# Refining a minibinder against shikimate kinase

The target is shikimate kinase from Bacillaceae.

Target sequence: MQKSSTIVLIGFMGVGKTTVGEVLARKTGRPFTDTDDAIVEAFGGMPIPEIFRTYGEPAFRKKEREVITSLVEEKEGVLSLGGGAFKQESIRDLCLQKATVVYLDMTFERWKERLGDLVDSRPLLQGKSMEEIESFFYERRSLYQDHHIHTKTDDLSPEEVAEVILRDFR

Starting binder: MGLTKEEVKELAEKIISDEKEQEIIVEMLEKMGFDKSALEVFDILLDFAEKKSRKLSKEIINFALAILEKSSQ

Modelled complex:
Amino acid sequence: MQKSSTIVLIGFMGVGKTTVGEVLARKTGRPFTDTDDAIVEAFGGMPIPEIFRTYGEPAFRKKEREVITSLVEEKEGVLSLGGGAFKQESIRDLCLQKATVVYLDMTFERWKERLGDLVDSRPLLQGKSMEEIESFFYERRSLYQDHHIHTKTDDLSPEEVAEVILRDFR
Amino acid sequence: MGLTKEEVKELAEKIISDEKEQEIIVEMLEKMGFDKSALEVFDILLDFAEKKSRKLSKEIINFALAILEKSSQ
Repeated sequence: MQKSSTIVLIGFMGVGKTTVGEVLARKTGRPFTDTDDAIVEAFGGMPIPEIFRTYGEPAFRKKEREVITSLVEEKEGVLSLGGGAFKQESIRDLCLQKATVVYLDMTFERWKERLGDLVDSRPLLQGKSMEEIESFFYERRSLYQDHHIHTKTDDLSPEEVAEVILRDFR
Repeated sequence: MGLTKEEVKELAEKIISDEKEQEIIVEMLEKMGFDKSALEVFDILLDFAEKKSRKLSKEIINFALAILEKSSQ
């Protein structure tokens, strides 16, 4: 793990990657980049759903690889990766080889609570659908098994999470 | 997801208030293919929702959950 390498945050939506990333960047004097924002900028400011509609998902994924590669090869940044980025093996391999990968972890119960806070619909959290969502959660967690730093975020503020990360990073 | 374009469009019209956003999302899903699994669609929509205003985020997530529920029937 290199002290000067770029810090890359991975984890589920709702875990606080951007908030923790901004705190980390401030505490370390590093620039912060949300990689989805960088991809949007590379498409002239076009929102991601419009990129998908106009150019298709493959074009988005190609640009995602290019942007993340460039950012990882810049030293001493903090990156928050978009939710789908780590499904690309080339991105996982690059980050594990050339950056410090920090997995921001949360339990399924906490993630489900965060999902519930974002929705106001009672019927959507029923039996079969919830079983499929739970299976998806654990299947997706398997993508994050390889990392350098593992930080459980349950019951921690973004500031506390950042401090835990910095103890392991230094 | 096992839903027709018309079924997806009807769900979007009920759940997403902004007509322009309805069109973008439905056309995006059409471009990706309506034969994608409901969980794959759910995953992508969750990522998009995280980056939006609070109101639109809730609407997109509710829409994603409705697709998952209807695809399970």

Every structure and outcome here is a computer prediction, and none rests on a binding measurement.

## Round 1

Problem: Would you keep or drop S72N, in the binder's fourth helix?

Solution: Either way; predicted binding hardly shifts, and the starting design remains the current lead. Serine touches target K128 and makes a backbone hydrogen bond to it. Asparagine stays against K128 but hydrogen-bonds to target S129 and E132 instead, apparently an even trade.

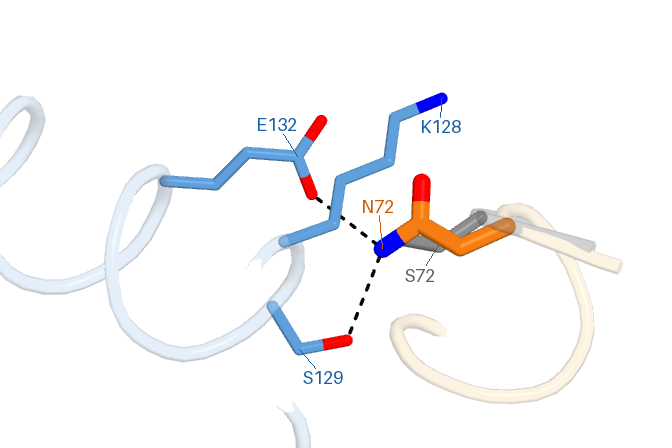
S72N, with the old side chain gray, the new one orange, and target K128, S129 and E132 blue. Throughout, dashed lines are the polar contacts of just the one model drawn; a bond that most other predictions lack is treated as absent in the text.

## Round 2

Problem: Is a variant with K31E (helix 2), F48L (helix 3), and L65F and S72K (helix 4) worth synthesizing for tighter binding?

Solution: No, it is predicted to bind worse. Binder E31 loses target G56, and L48 keeps target P49 but gives up I48 and F52. These losses may outweigh binder F65's added reach to target L125 and I133 and K72's salt bridge with target E132, though no mutation is isolated.

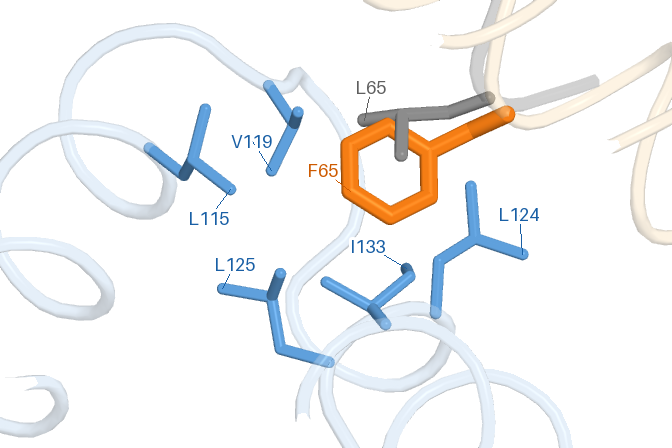
L65F among target L115, V119, L124, L125 and I133.

## Round 3

Problem: With M28A in helix 2, is binding tightened or loosened?

Solution: Greatly tightened, according to the prediction, and this becomes the current lead. Methionine lies against target P49 and F52, whereas alanine meets F52 and R53. Elsewhere, binder K52 reaches target P49, and binder D47 leaves target G83 and G84. A small, helix-friendly side chain may let helix 2 seat better, although the contacts alone do not explain so large a gain.

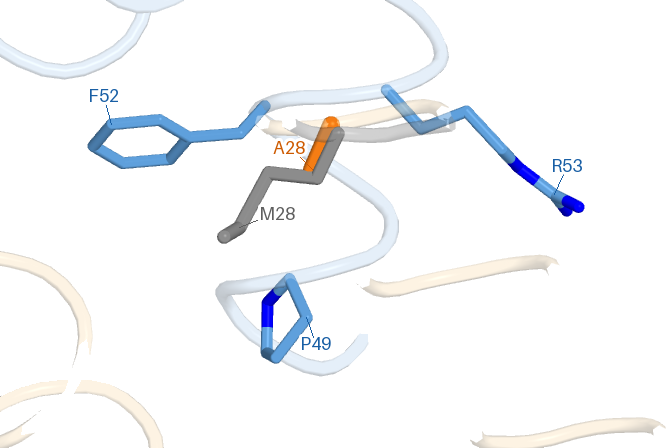
M28A beside target P49, F52 and R53.

## Round 4

Problem: Would you keep or drop L39T, in helix 3?

Solution: Either way; modelled binding is about the same, so the current lead stands. Leucine rests against target E132, while the shorter, more polar threonine only grazes E132 and F136. The leucine contact seems to contribute little.

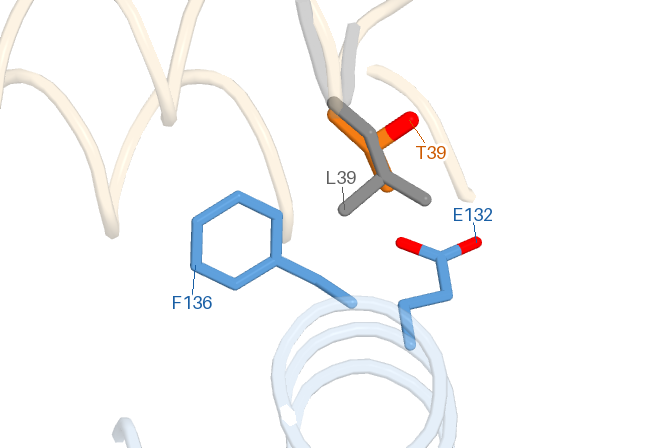
L39T near target E132 and F136.

## Round 5

Problem: Is it worth making L46R and E50V (helix 3) with L65I and E69D (helix 4)?

Solution: No, it is expected to bind far worse. Binder R46 still touches target M13 but brings positive charge close to target R140, a plausible penalty. V50 removes the binder's like-charge pairing with target D36, I65 swaps target V119 for I133, and D69 retains the hydrogen bond to target S129. Repulsion is a suspect, but the mutations are tested only together.

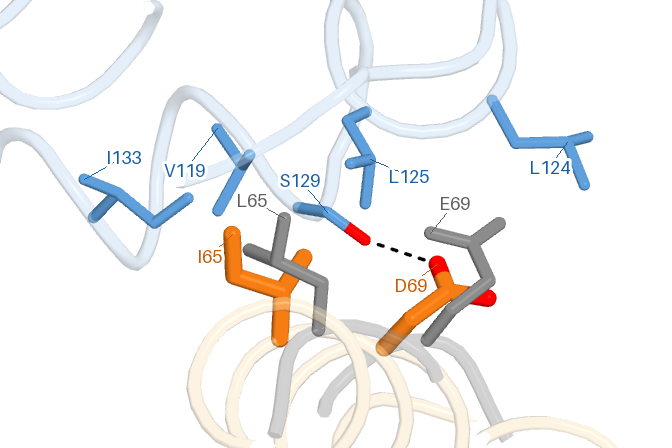
L65I and E69D with target V119, L124, L125, S129 and I133.

## Round 6

Problem: With I24Q, E27W and K31R (helix 2) plus F48W (helix 3), is binding tightened or loosened?

Solution: Greatly loosened, in the model. Binder Q24 nearly loses isoleucine's contact with target P49 and E50, and W27 forfeits the salt bridge to target R53. Binder R31 adds hydrogen bonds to the backbone of target R53, T54 and Y55, and W48 keeps phenylalanine's partners. The new bonds apparently cannot repay the lost packing and charge pairing.

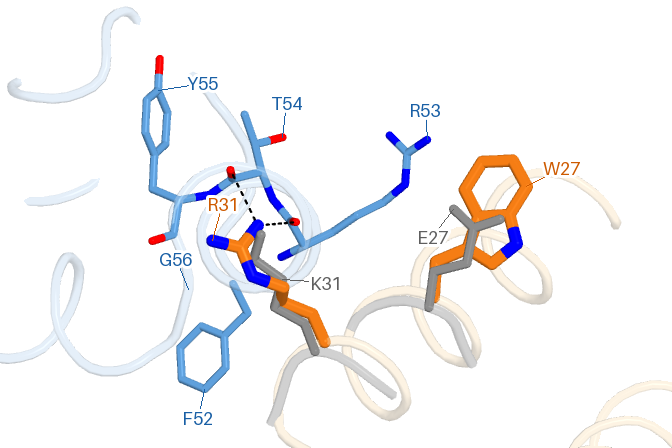
K31R and E27W along target F52 to G56.

## Round 7

Problem: Would you keep or drop K31A, in helix 2?

Solution: Drop it; predicted binding suffers. Lysine stretches along target R53, Y55 and G56, while alanine merely brushes F52 and R53. Unlike binder position 28, a helical turn away, this site seems to need a long side chain to reach the target.

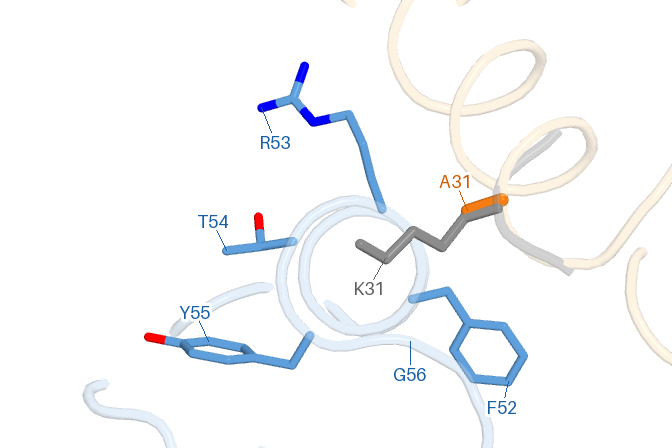
K31A facing target F52 to G56.

## Round 8

Problem: Is a variant with M32L (helix 2), I44M (helix 3), K51Y (the following loop) and S72N (helix 4) worth synthesizing?

Solution: No, its computed binding is weaker. Binder L32 loses target F52, which M44 still touches. Y51 exchanges salt bridges with target D34 and D37 for contact with V40, P47 and I48, while binder N72 behaves as in round 1. New salt bridges link binder D47 and E50 to target R61 and K17, respectively, but perhaps fail to offset the losses at positions 32 and 51.

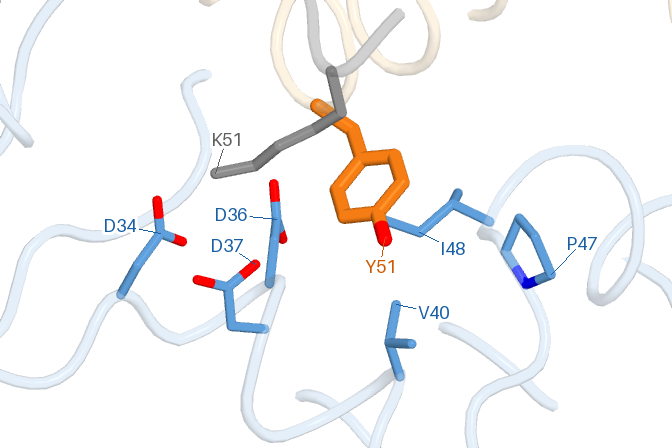
K51Y with target D34, D36, D37, V40, P47 and I48.

## Round 9

Problem: Does F48H, in helix 3, tighten or loosen binding?

Solution: It loosens predicted binding sharply. Phenylalanine covers target I48, P49 and F52, whereas histidine reaches only P49. Binder A28 also loses target F52 and R53, and binder I24 loses target E50. The smaller, more polar ring probably suits this hydrophobic patch poorly and unsettles helix 2 as well.

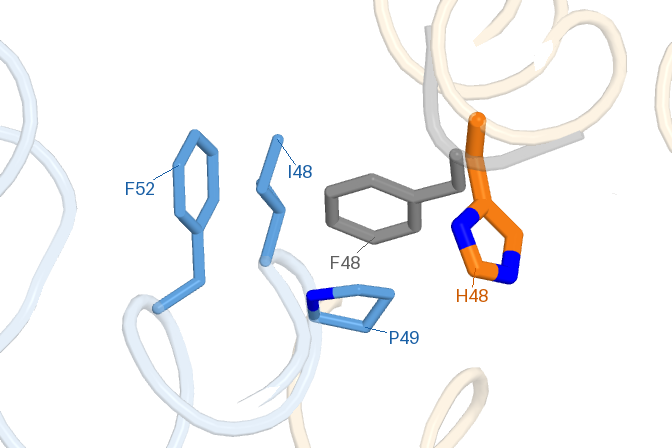
F48H against target I48, P49 and F52.

## Round 10

Problem: Would you keep or drop F42W, in helix 3?

Solution: Either way; computed binding holds steady, and the current lead keeps phenylalanine. Both rings contact target I133 and F136, with tryptophan trading W111 for L115. This hydrophobic surface appears to accept a larger aromatic without rewarding it.

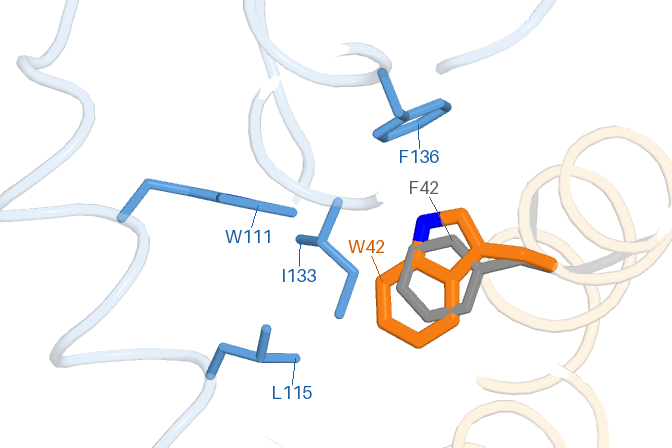
F42W among target W111, L115, I133 and F136.

## Round 11

Problem: For tighter binding, is it worth combining I24V and K31M (helix 2), L39F (helix 3) and K51F (loop)?

Solution: No, the prediction is far weaker binding. Binder V24 keeps its partners and F39 adds target F136, but M31 retains only target G56. Binder F51 lies against target D34 and D36 with no charge to offer, losing lysine's salt bridges. Replacing the lysines plausibly does the harm, though their shares are unknown.

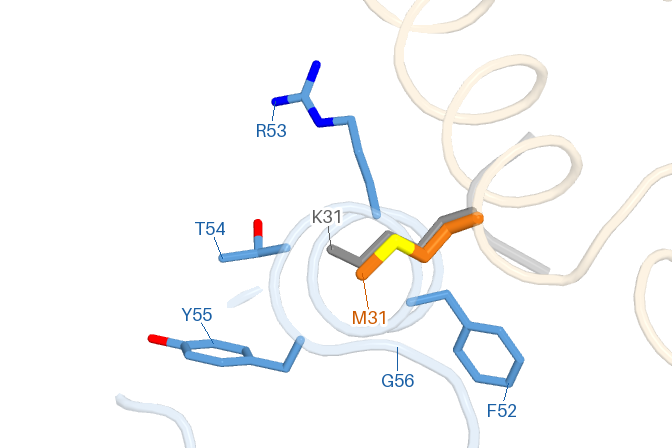
K31M beside target F52 to G56.

## Round 12

Problem: With M32K in helix 2, is binding tightened or loosened?

Solution: Loosened, by the look of the model. Methionine's contact with target F52 gives way to a salt bridge with target E57, and binder D47 pairs with target R61. Nonpolar contact with F52 seems worth more than these charge pairs, consistent with M32L losing it in round 8.

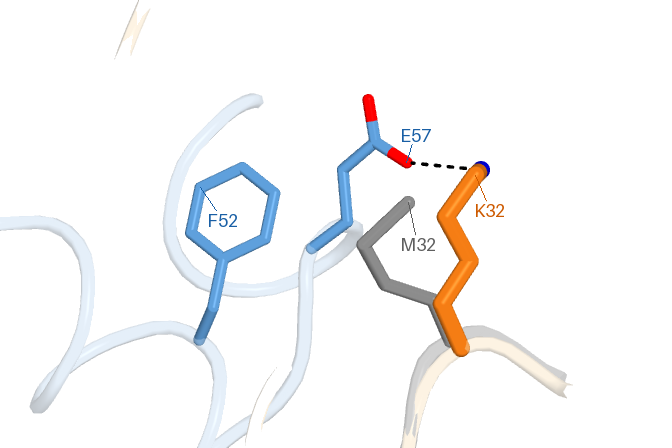
M32K with target F52 and E57.

## Round 13

Problem: Would you keep or drop N62Q, in helix 4?

Solution: Either way; expected binding scarcely moves, and the mutation is not carried forward. Asparagine sits against target V119, while the longer glutamine only skims V119 and R122. Close contact here appears dispensable.

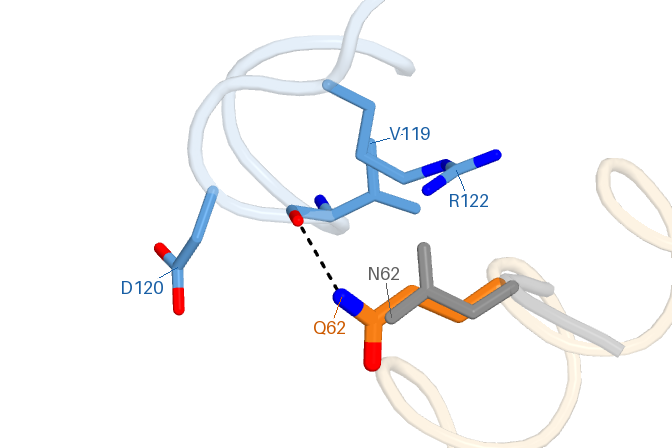
N62Q near target V119, D120 and R122.

## Round 14

Problem: Is a variant with I25Y (helix 2), L39I (helix 3), S53P (loop) and S72N (helix 4) worth synthesizing?

Solution: Yes, it is predicted to bind better and becomes the current lead. Binder Y25 reaches target P49, where isoleucine has no stable contact. I39 adds target I133 and F136 to the existing E132 contact, and binder F42 gains target L115. N72 again hydrogen-bonds to target S129 and E132. Binder P53, like serine, has no lasting target contact but might stiffen the loop. Broader hydrophobic coverage may help, yet no single mutation can be credited.

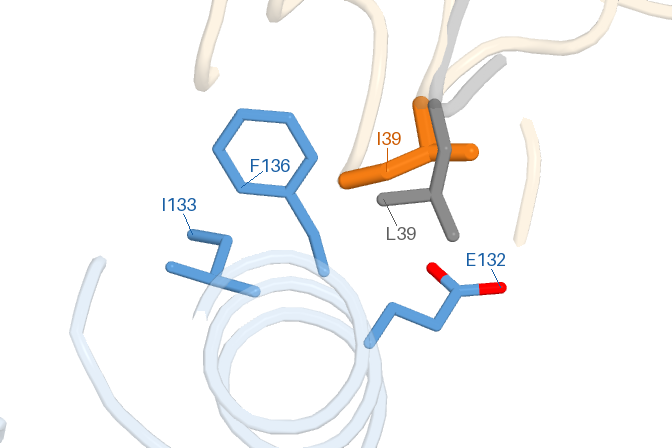
L39I with target E132, I133 and F136.

## Round 15

Problem: With K20L (helix 2), F42L (helix 3), and K58I and N72H (helix 4), is binding tightened or loosened?

Solution: Greatly loosened, in the prediction. The variant cannot be placed reliably on the target, so its contacts are unknown. In the current lead, K20 grazes target E50, F42 meets target L115, I133 and F136, K58 touches target L118, and N72 bonds to target S129 and E132. Losing the aromatic ring may matter, but that is conjecture.

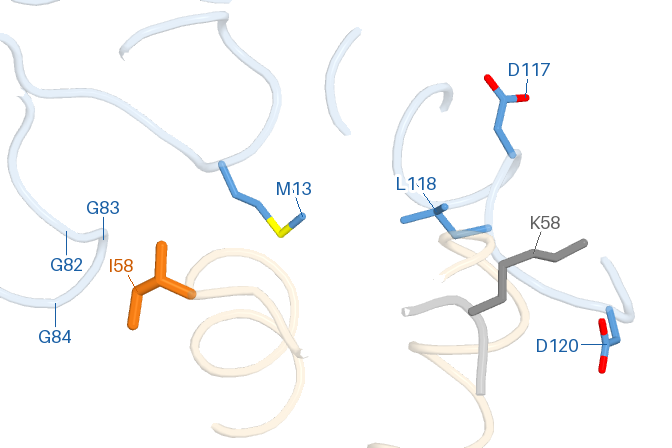
K58I, with the variant laid onto the earlier design's pose, near target M13, D117, L118 and D120.

## Round 16

Problem: Would you keep or drop I39T, in helix 3?

Solution: Either way; predicted binding is much the same, and the current lead keeps isoleucine. Threonine gives up target I133 and F136 and only brushes E132, while binder F42 loses target L115. As in round 4, position 39 seems tolerant, which suggests that round 14's gain depends on its other mutations.

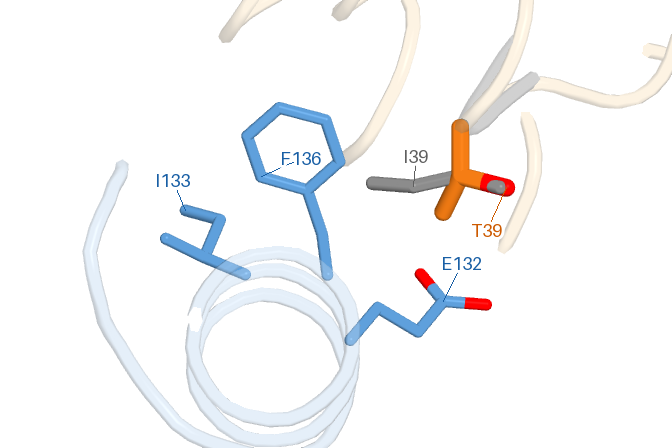
I39T near target E132, I133 and F136.

## The final design and what the target wants

The best design comes from round 14 and carries I25Y, M28A, L39I, S53P and S72N. It is predicted to bind far better than the start, with a confidently modelled interface.

Final binder: MGLTKEEVKELAEKIISDEKEQEIYVEALEKMGFDKSAIEVFDILLDFAEKKPRKLSKEIINFALAILEKSNQ

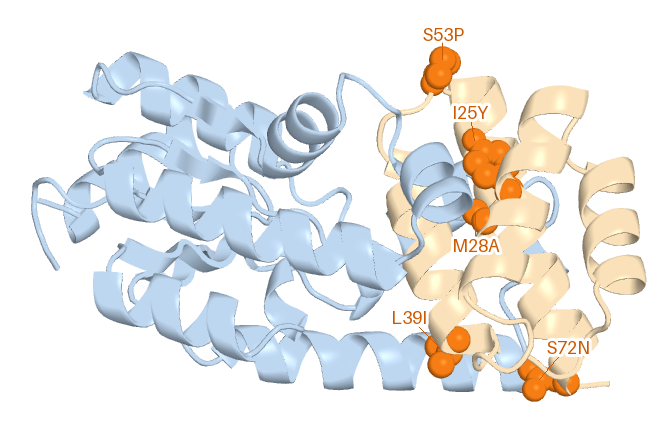
The final complex, with the target pale blue, the binder pale orange and side chains that differ from the start as orange spheres.

The predictions favor a close nonpolar fit around target I48, P49 and F52. On the binder, that means phenylalanine at 48, a small alanine at 28 and methionine at 32, with a long lysine at 31 alongside. Single mutations support each choice.

Less directly, they favor an aromatic at binder position 42 against target I133 and F136, and leucine at 46 against target M13. They also favor retaining complementary charges: binder E27 with target R53, and binder K51 with target D34 and D37. Binder D43 pairs with target K87 and R140 but is never varied. Binder positions 39, 62 and 72 tolerate the single mutations tried.

The predictions argue against a polar ring at binder position 48, methionine's bulk at 28, truncation at 31, lysine at 32 and, more tentatively, positive charge near target R140. Added hydrogen bonds or salt bridges do not reliably improve predicted binding, especially when contact with target F52 is lost.